# Side-chain edits in a nanobody against a DUF4287 domain-containing protein

The target is a DUF4287 domain-containing protein.

Target sequence: MPTRADPRRARPTDGKDATDMTAPVKGPASYFPSIEKKYGRPVAEWKDMIRASPLTKHMELVSWLKSEHGLGHGHANALVAHTLAEQ

Starting nanobody sequence: EVQLLESGGGLVQPGGSLRLSCAASGFTFSNNAFSWVRQAPGKGPEWVSGITSYGGFTYYADSVKGRFTISRDNSKNTLYLQMNSLRAEDTAVYYCAKVSKRYGGDPFDYRGQGTLVTVSS

The predicted pose of the binder on its target:
């Protein structure tokens, strides 16, 4: 059983597009209408799933949403950022 | 004040079953995701299972998949863990945890005192 992939296998090439300072940058909430429309699930439910999962680190959660639920990187990043920034 | 009270632990033979309960008070139970976490003697905490606030998704550690079932009853403010086919390695103190997942935080800050499960011949 492969218990751990080489940590360097993750190539963060897509992350730059979501955080490029030369493009309009909006907070995580600006993605929420498109997330709900594209995946057919309220943001509150996505946040709930993130909280219930075993994963605690930002990039682990982003990768999990992409691999298990087919989210785009920007959408997954926005959901995770919003969830982990709440007090 | 957040309060979580685990119960249902005890001594059981290998292959046996137990059902743990976690009674919650001092907060809105139905708005919160929960986890079961266990700590075996001499080891660090191990996440066992998680459940969403609406109950639509459940998650399990590989070591317990197919044997343990997490559930909740929001009308009774109670979280459950049904444990079947118990093994000696399941021996631990079991805690329920109100999940508070955030940057720089301990996701399991809010947990009860735990209930001891001992699986032994």
């Amino acid at each position: 059983m492969p218990t751990r992939a080489d940590p360097r296998r993750a190539r963060p090439t897509d992350g730059k597009d979501a955080t490029d300072m030369t493009a309009p940058v909006k907070g995580p909430a600006s993605y929420f209408p498109s997330i709900e429309k594209k995946y057919g699930r309220p943001v509150a439910e996505w946040k709930d799933m993130i909280r219930a999962s075993p994963l605690t680190k930002h990039m682990e959660l982003v990768s999990w949403l992409k691999s298990e639920h087919g989210l785009g990187h920007g959408h997954a990043n926005a959901l995770v950022a919003h969830t982990l920034a709440e007090q | 004040e957040v309060q979580l009270l685990e119960s249902g632990g005890g001594l059981v033979q290998p292959g046996g079953s137990l059902r743990l309960s976690c009674a919650a008070s001092g907060f809105t139970f139905s708005n919160n995701a929960f986890s079961w976490v266990r700590q075996a003697p001499g080891k660090g905490p191990e996440w066992v299972s998680g459940i969403t606030s609406y109950g639509g998704f459940t998650y399990y550690a590989d070591s317990v998949k197919g044997r343990f079932t997490i559930s909740r009853d929001n009308s009774k403010n109670t979280l459950y863990l049904q444990m079947n086919s118990l093994r000696a390695e399941d021996t631990a103190v079991y805690y329920c945890a109100k999940v508070s997942k955030r940057y720089g935080g301990d996701p399991f800050d809010y947990r009860g005192q735990g209930t001891l499960v001992t699986v032994s011949s």

Every structure and outcome described here comes from computational prediction, and none from a binding measurement.

## Candidate 1: Y54T

The edit Y54T, in CDR2, improves the modelled interface over the starting design. Binder Y54 lies against target D48 and hydrogen-bonds to it through the backbone, whereas threonine only grazes that residue. Reduced contact does not explain the gain, although it suggests that a large ring is unnecessary here. This candidate becomes the incumbent.

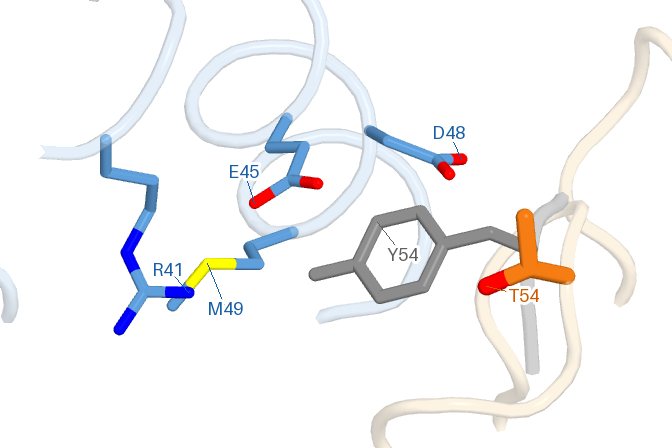
Y54T beside target R41, E45, D48 and M49, with the old side chain in gray, the new one in orange and target residues in blue. Here and below, any dashes link polar atoms that lie close in one sampled model; the description keeps to bonds found in a majority of the models.

## Candidate 2: T52Q

With T52Q, also in CDR2, predicted affinity falls sharply. Binder T52 rests against D48 and M49 on a target helix, but the glutamine variant cannot be placed reliably on the target. A short, branched side chain probably fits a space that the longer glutamine overfills. The incumbent keeps T52.

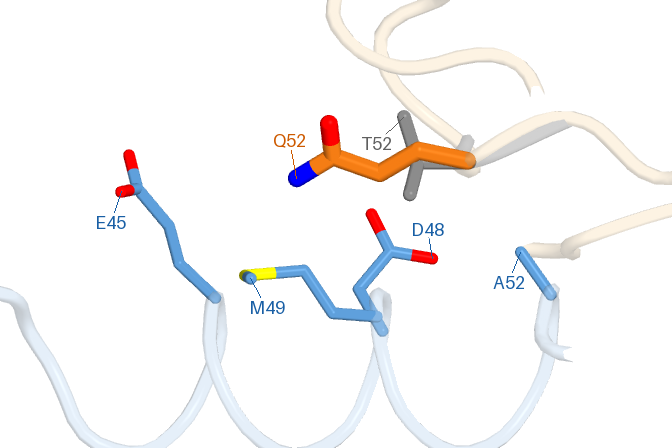
T52Q, with the variant superimposed on the incumbent's pose, near target E45, D48, M49 and A52.

## Candidate 3: N31T

N31T, in CDR1, leaves predicted affinity essentially unchanged. Neither asparagine nor threonine makes lasting contact with the target, so exchanging these small polar residues plausibly matters little. The edit is not carried forward.

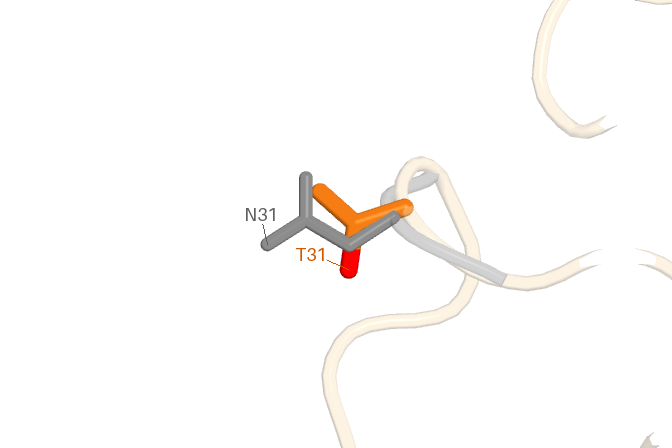
N31T, with no target residue near enough to be drawn.

## Candidate 4: F34M

Predicted affinity rises with the CDR1 edit F34M. Neither side chain touches the target consistently, so the contacts offer no explanation. This position usually faces the core of a nanobody, and flexible methionine may let the neighboring loops settle more favorably. The new incumbent carries Y54T and F34M.

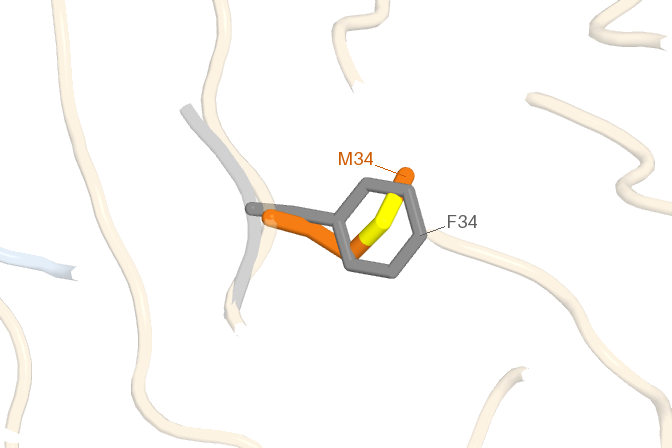
F34M, with no target residue within drawing range.

## Candidate 5: P107S

The modelled interface deteriorates when P107S is made in CDR3. Proline sits against T56 in a target loop, which serine scarcely reaches. Binder R102 gains a contact with target E86, but this does not offset the change. Proline may contribute both a nonpolar surface and a restraint on the shape of CDR3, and it is retained.

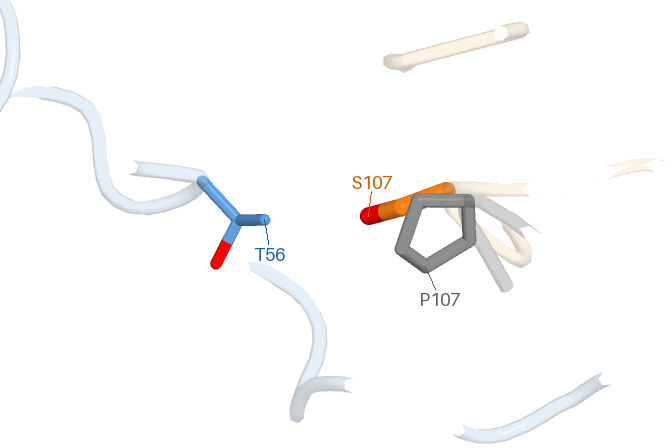
P107S near target T56, with the incumbent superimposed on the candidate's pose.

## Candidate 6: A33H

A33H, in CDR1, causes a steep fall in predicted affinity. The methyl group of binder A33 nestles against R51 and A52 of the target helix. With histidine there, the prediction yields no dependable arrangement of the complex, which suggests that there is too little room for a ring. The incumbent stands.

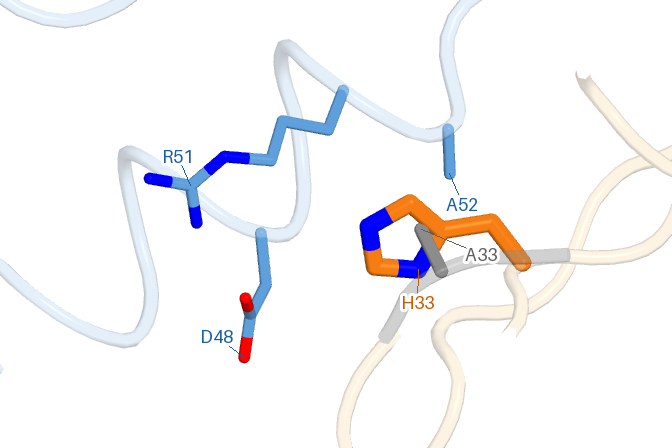
A33H beside target D48, R51 and A52.

## Candidate 7: A33D

With A33D at the same position, the modelled interface deteriorates severely. Alanine's fit against target R51 and A52 again gives way to an uncertain pose. Aspartate might seem a natural partner for the arginine, but burying a charge is costly without the right geometry. Taken together, the histidine and aspartate results point to a need for a very small side chain, and A33 stays.

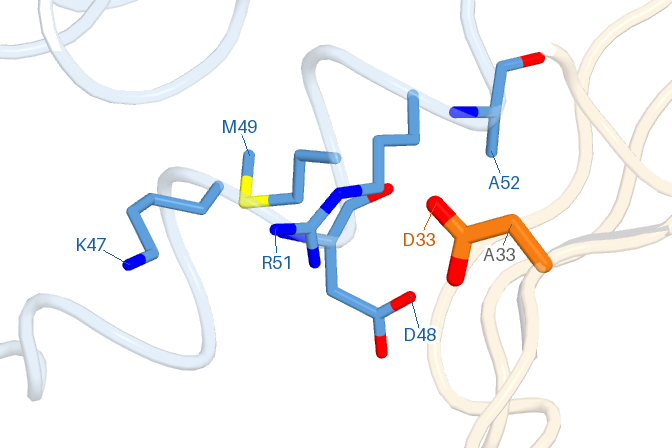
A33D, with the variant superimposed on the incumbent's pose, near target K47, D48, M49, R51 and A52.

## Candidate 8: F57L

Predicted affinity falls with F57L, in CDR2. In the incumbent, F57 spans target R41, E45 and M49, while leucine reaches only M49. Farther away, binder K101 loses its hydrogen bond to the backbone of target R51 and its packing against target T56 and L84. The broad ring may therefore help to seat the whole nanobody. The edit is dropped.

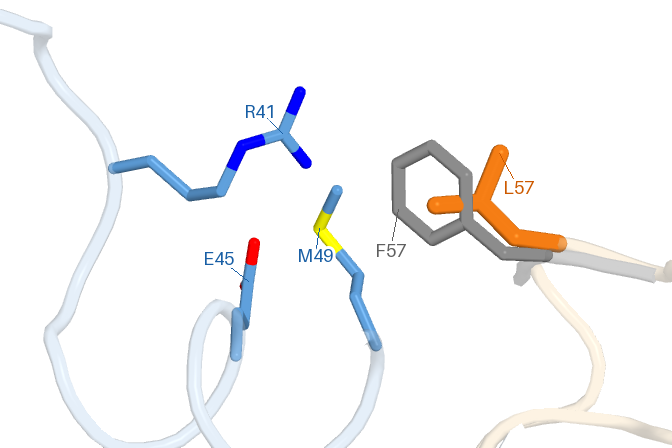
F57L beside target R41, E45 and M49.

## Candidate 9: K101W

The CDR3 edit K101W makes predicted affinity fall a long way. Binder K101 hydrogen-bonds to the backbone of target I50, R51, S53 and L55 and to the side chain of target S53, while lying against target R51, T56 and L84. Its ammonium group suits this site, where a helix ends and can leave carbonyl oxygens exposed.

Tryptophan touches target I50, R51, L61 and L84 but makes none of those hydrogen bonds. Binder Y103 also loses its backbone bond to target L84 and its contact with target A85. Nonpolar bulk apparently cannot replace the polar network, so lysine remains.

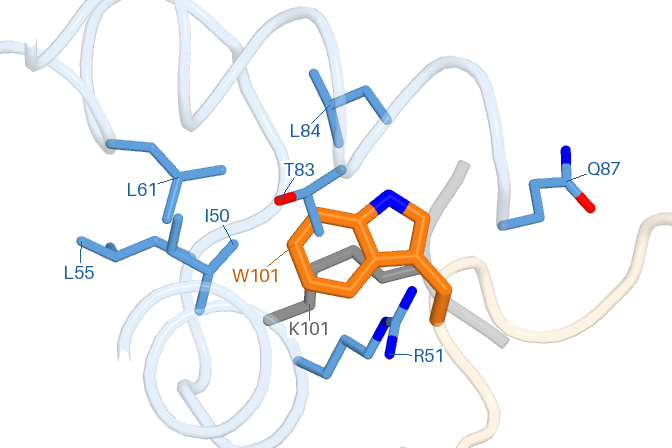
K101W among target I50, R51, L55, L61, T83, L84 and Q87.

## Candidate 10: V99Y

V99Y, in CDR3, brings a marked deterioration of the modelled interface. Valine and tyrosine both contact target R51, but in the candidate binder K101 loses its hydrogen bond to that residue's backbone. The larger side chain may disturb the nearby lysine site, although this modest change in contacts hardly accounts for so large an effect. The incumbent is unchanged.

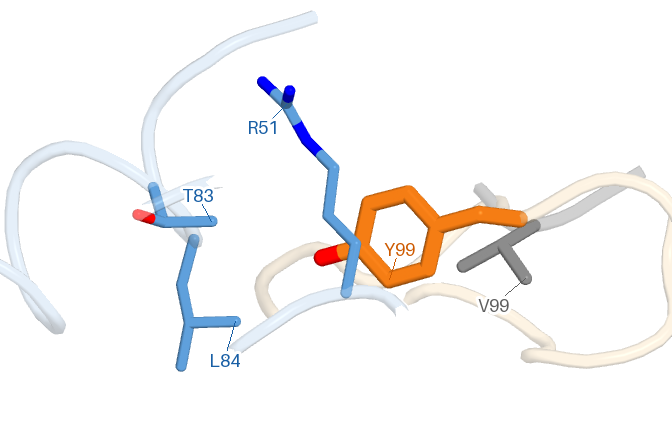
V99Y beside target R51, T83 and L84.

## Candidate 11: Y59N

When Y59N is made in CDR2, predicted affinity falls. Tyrosine covers target A52, S53 and W64, whereas asparagine only brushes target A52, S53 and P54. Binder F57 picks up contact with target W64, but binder K101 loses its bond to the side chain of target S53. A short amide seems unable to cover this patch as an aromatic ring does, and Y59 is kept.

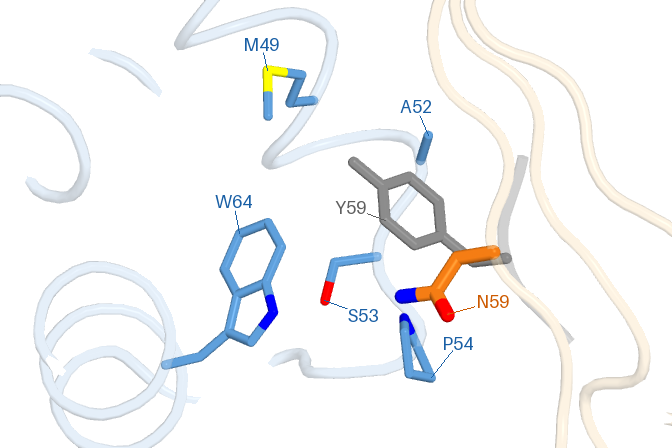
Y59N near target M49, A52, S53, P54 and W64.

## Candidate 12: F57R

The modelled interface deteriorates with F57R, in CDR2. Arginine preserves the contact with target M49 but gives up the packing against target R41 and E45, and it brings a positive charge close to R41. Repulsion may contribute. Since neutral leucine also loses ground, however, the simpler inference is that this position favors the flat phenyl ring, which the incumbent retains.

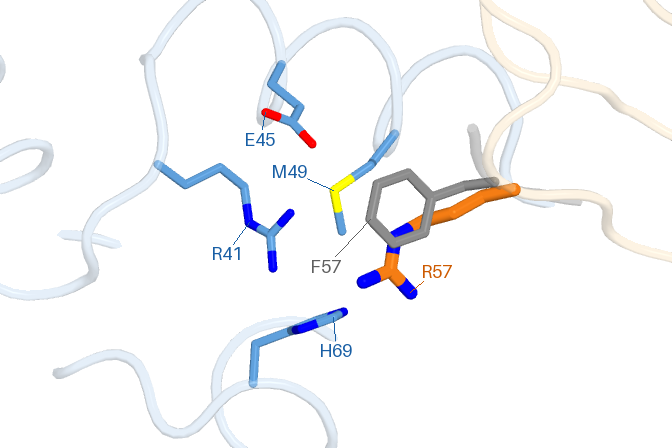
F57R beside target R41, E45, M49 and H69.

## Candidate 13: Y103G

Y103G, in CDR3, produces a large fall in predicted affinity. Tyrosine hydrogen-bonds to target H58, lies against target L84 and A85, and pairs its backbone with that of L84. Glycine has only a glancing contact with target Q87. Binder K101 also loses its bonds to the backbone of target I50 and R51 and the side chain of target S53, while binder F57 gains contact with target H69. Such scattered changes suggest that Y103 anchors the pose, and it stays.

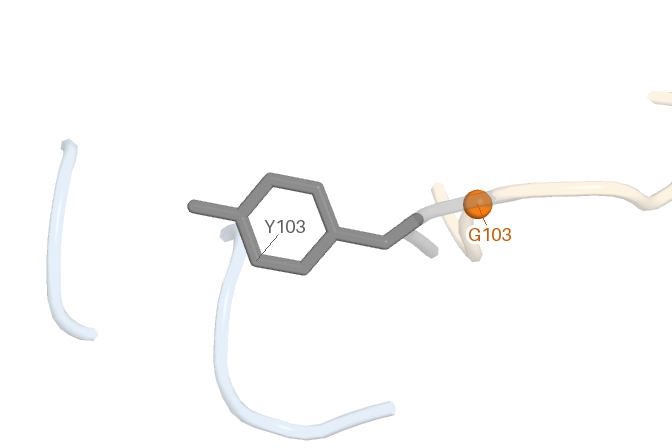
Y103G, with the incumbent superimposed on the candidate's pose and no target residue close enough to be drawn.

## Candidate 14: K101F

With the CDR3 edit K101F, the modelled interface deteriorates greatly. Phenylalanine meets target I50, R51, T56, T83 and L84, but its ring cannot donate the hydrogen bonds that lysine makes. Binder Y103 loses its bonds to target H58 and L84, and binder Y59 no longer rests on target S53. As with tryptophan, the likely lesson is that this site needs a polar donor more than added surface. The candidate is set aside.

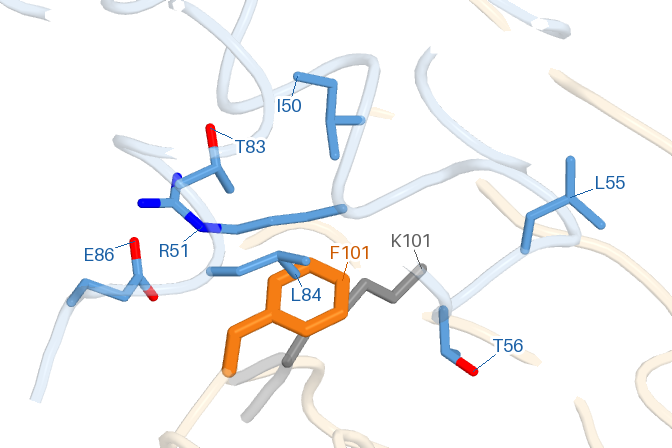
K101F among target I50, R51, L55, T56, T83, L84 and E86.

## Candidate 15: V99E

Predicted affinity falls steeply with V99E, in CDR3. Valine lies against target R51, and although glutamate could in principle pair with that arginine, the candidate has no well-defined position on the target. Alongside V99Y, this implies a preference for a compact nonpolar residue. The incumbent keeps valine.

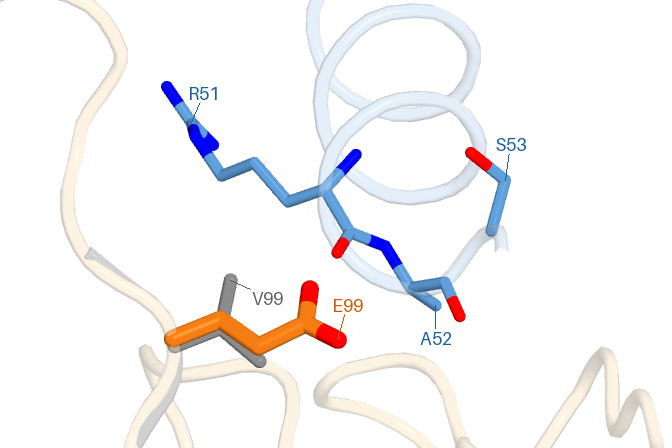
V99E, with the variant superimposed on the incumbent's pose, near target R51, A52 and S53.

## Candidate 16: G56R

With G56R, in CDR2, predicted affinity rises. Glycine makes no persistent contact with the target, whereas arginine reaches E45 on the target helix and forms a salt bridge. It also approaches the like-charged target R41, but the attraction appears to outweigh that cost. G56R joins Y54T and F34M in the incumbent.

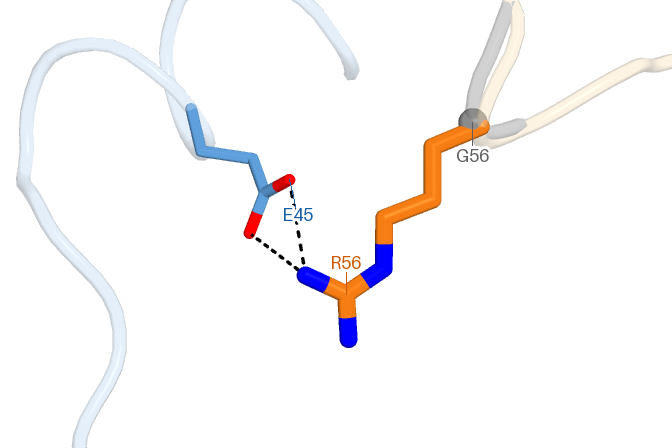
G56R beside target E45.

## Candidate 17: I51Y

I51Y, in CDR2, makes the modelled interface deteriorate sharply. Isoleucine and tyrosine each make only marginal contact with target A52, and binder F57 gains packing against target R41, so the contacts leave the result unexplained. This position normally points into the nanobody fold, where tyrosine could distort the base of CDR2. The edit is not adopted.

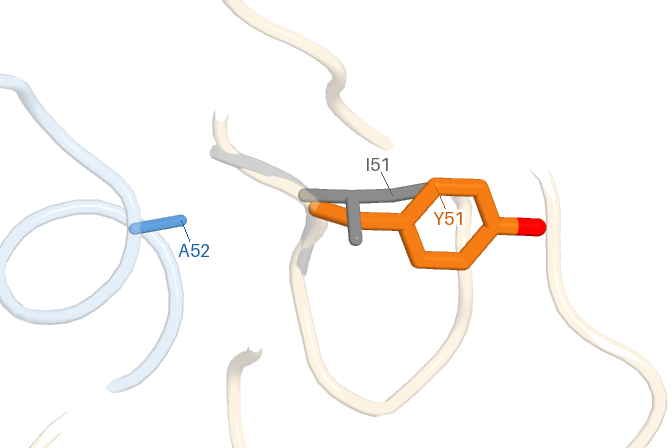
I51Y beside target A52.

## The resulting design and what the predictions favor

The best design of the series carries F34M, Y54T and G56R. Its interface is modelled with confidence and is greatly improved over that of the starting nanobody.

Final sequence: EVQLLESGGGLVQPGGSLRLSCAASGFTFSNNAMSWVRQAPGKGPEWVSGITSTGRFTYYADSVKGRFTISRDNSKNTLYLQMNSLRAEDTAVYYCAKVSKRYGGDPFDYRGQGTLVTVSS

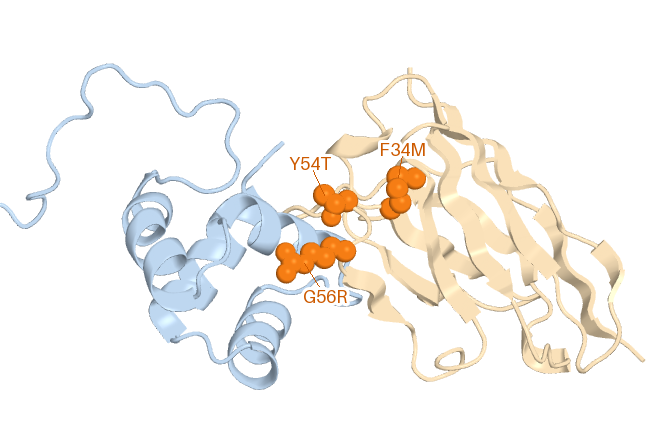
The final complex, with the target in pale blue, the binder in pale orange and the side chains that differ from the start as orange spheres.

The predictions favor a binder that grips the target helix around E45 to A52, the loop that follows it, and the patch around target L84. In binder CDR3, this means lysine at 101 to donate hydrogen bonds at the helix end, tyrosine at 103 to engage target H58, L84 and A85, and proline at 107 against target T56. In CDR2, it means aromatic rings at 57 and 59, with arginine at 56 to reach target E45. Threonine at binder position 54 and methionine at 34 are also preferred, for reasons the contacts do not reveal.

Close to the helix, the predictions favor compact binder residues: alanine at 33, threonine at 52 and valine at 99. They argue against enlarging these residues or binder I51, placing acids at 33 or 99 merely because target R51 is near, and trading the hydrogen bonds of binder K101 for aromatic bulk.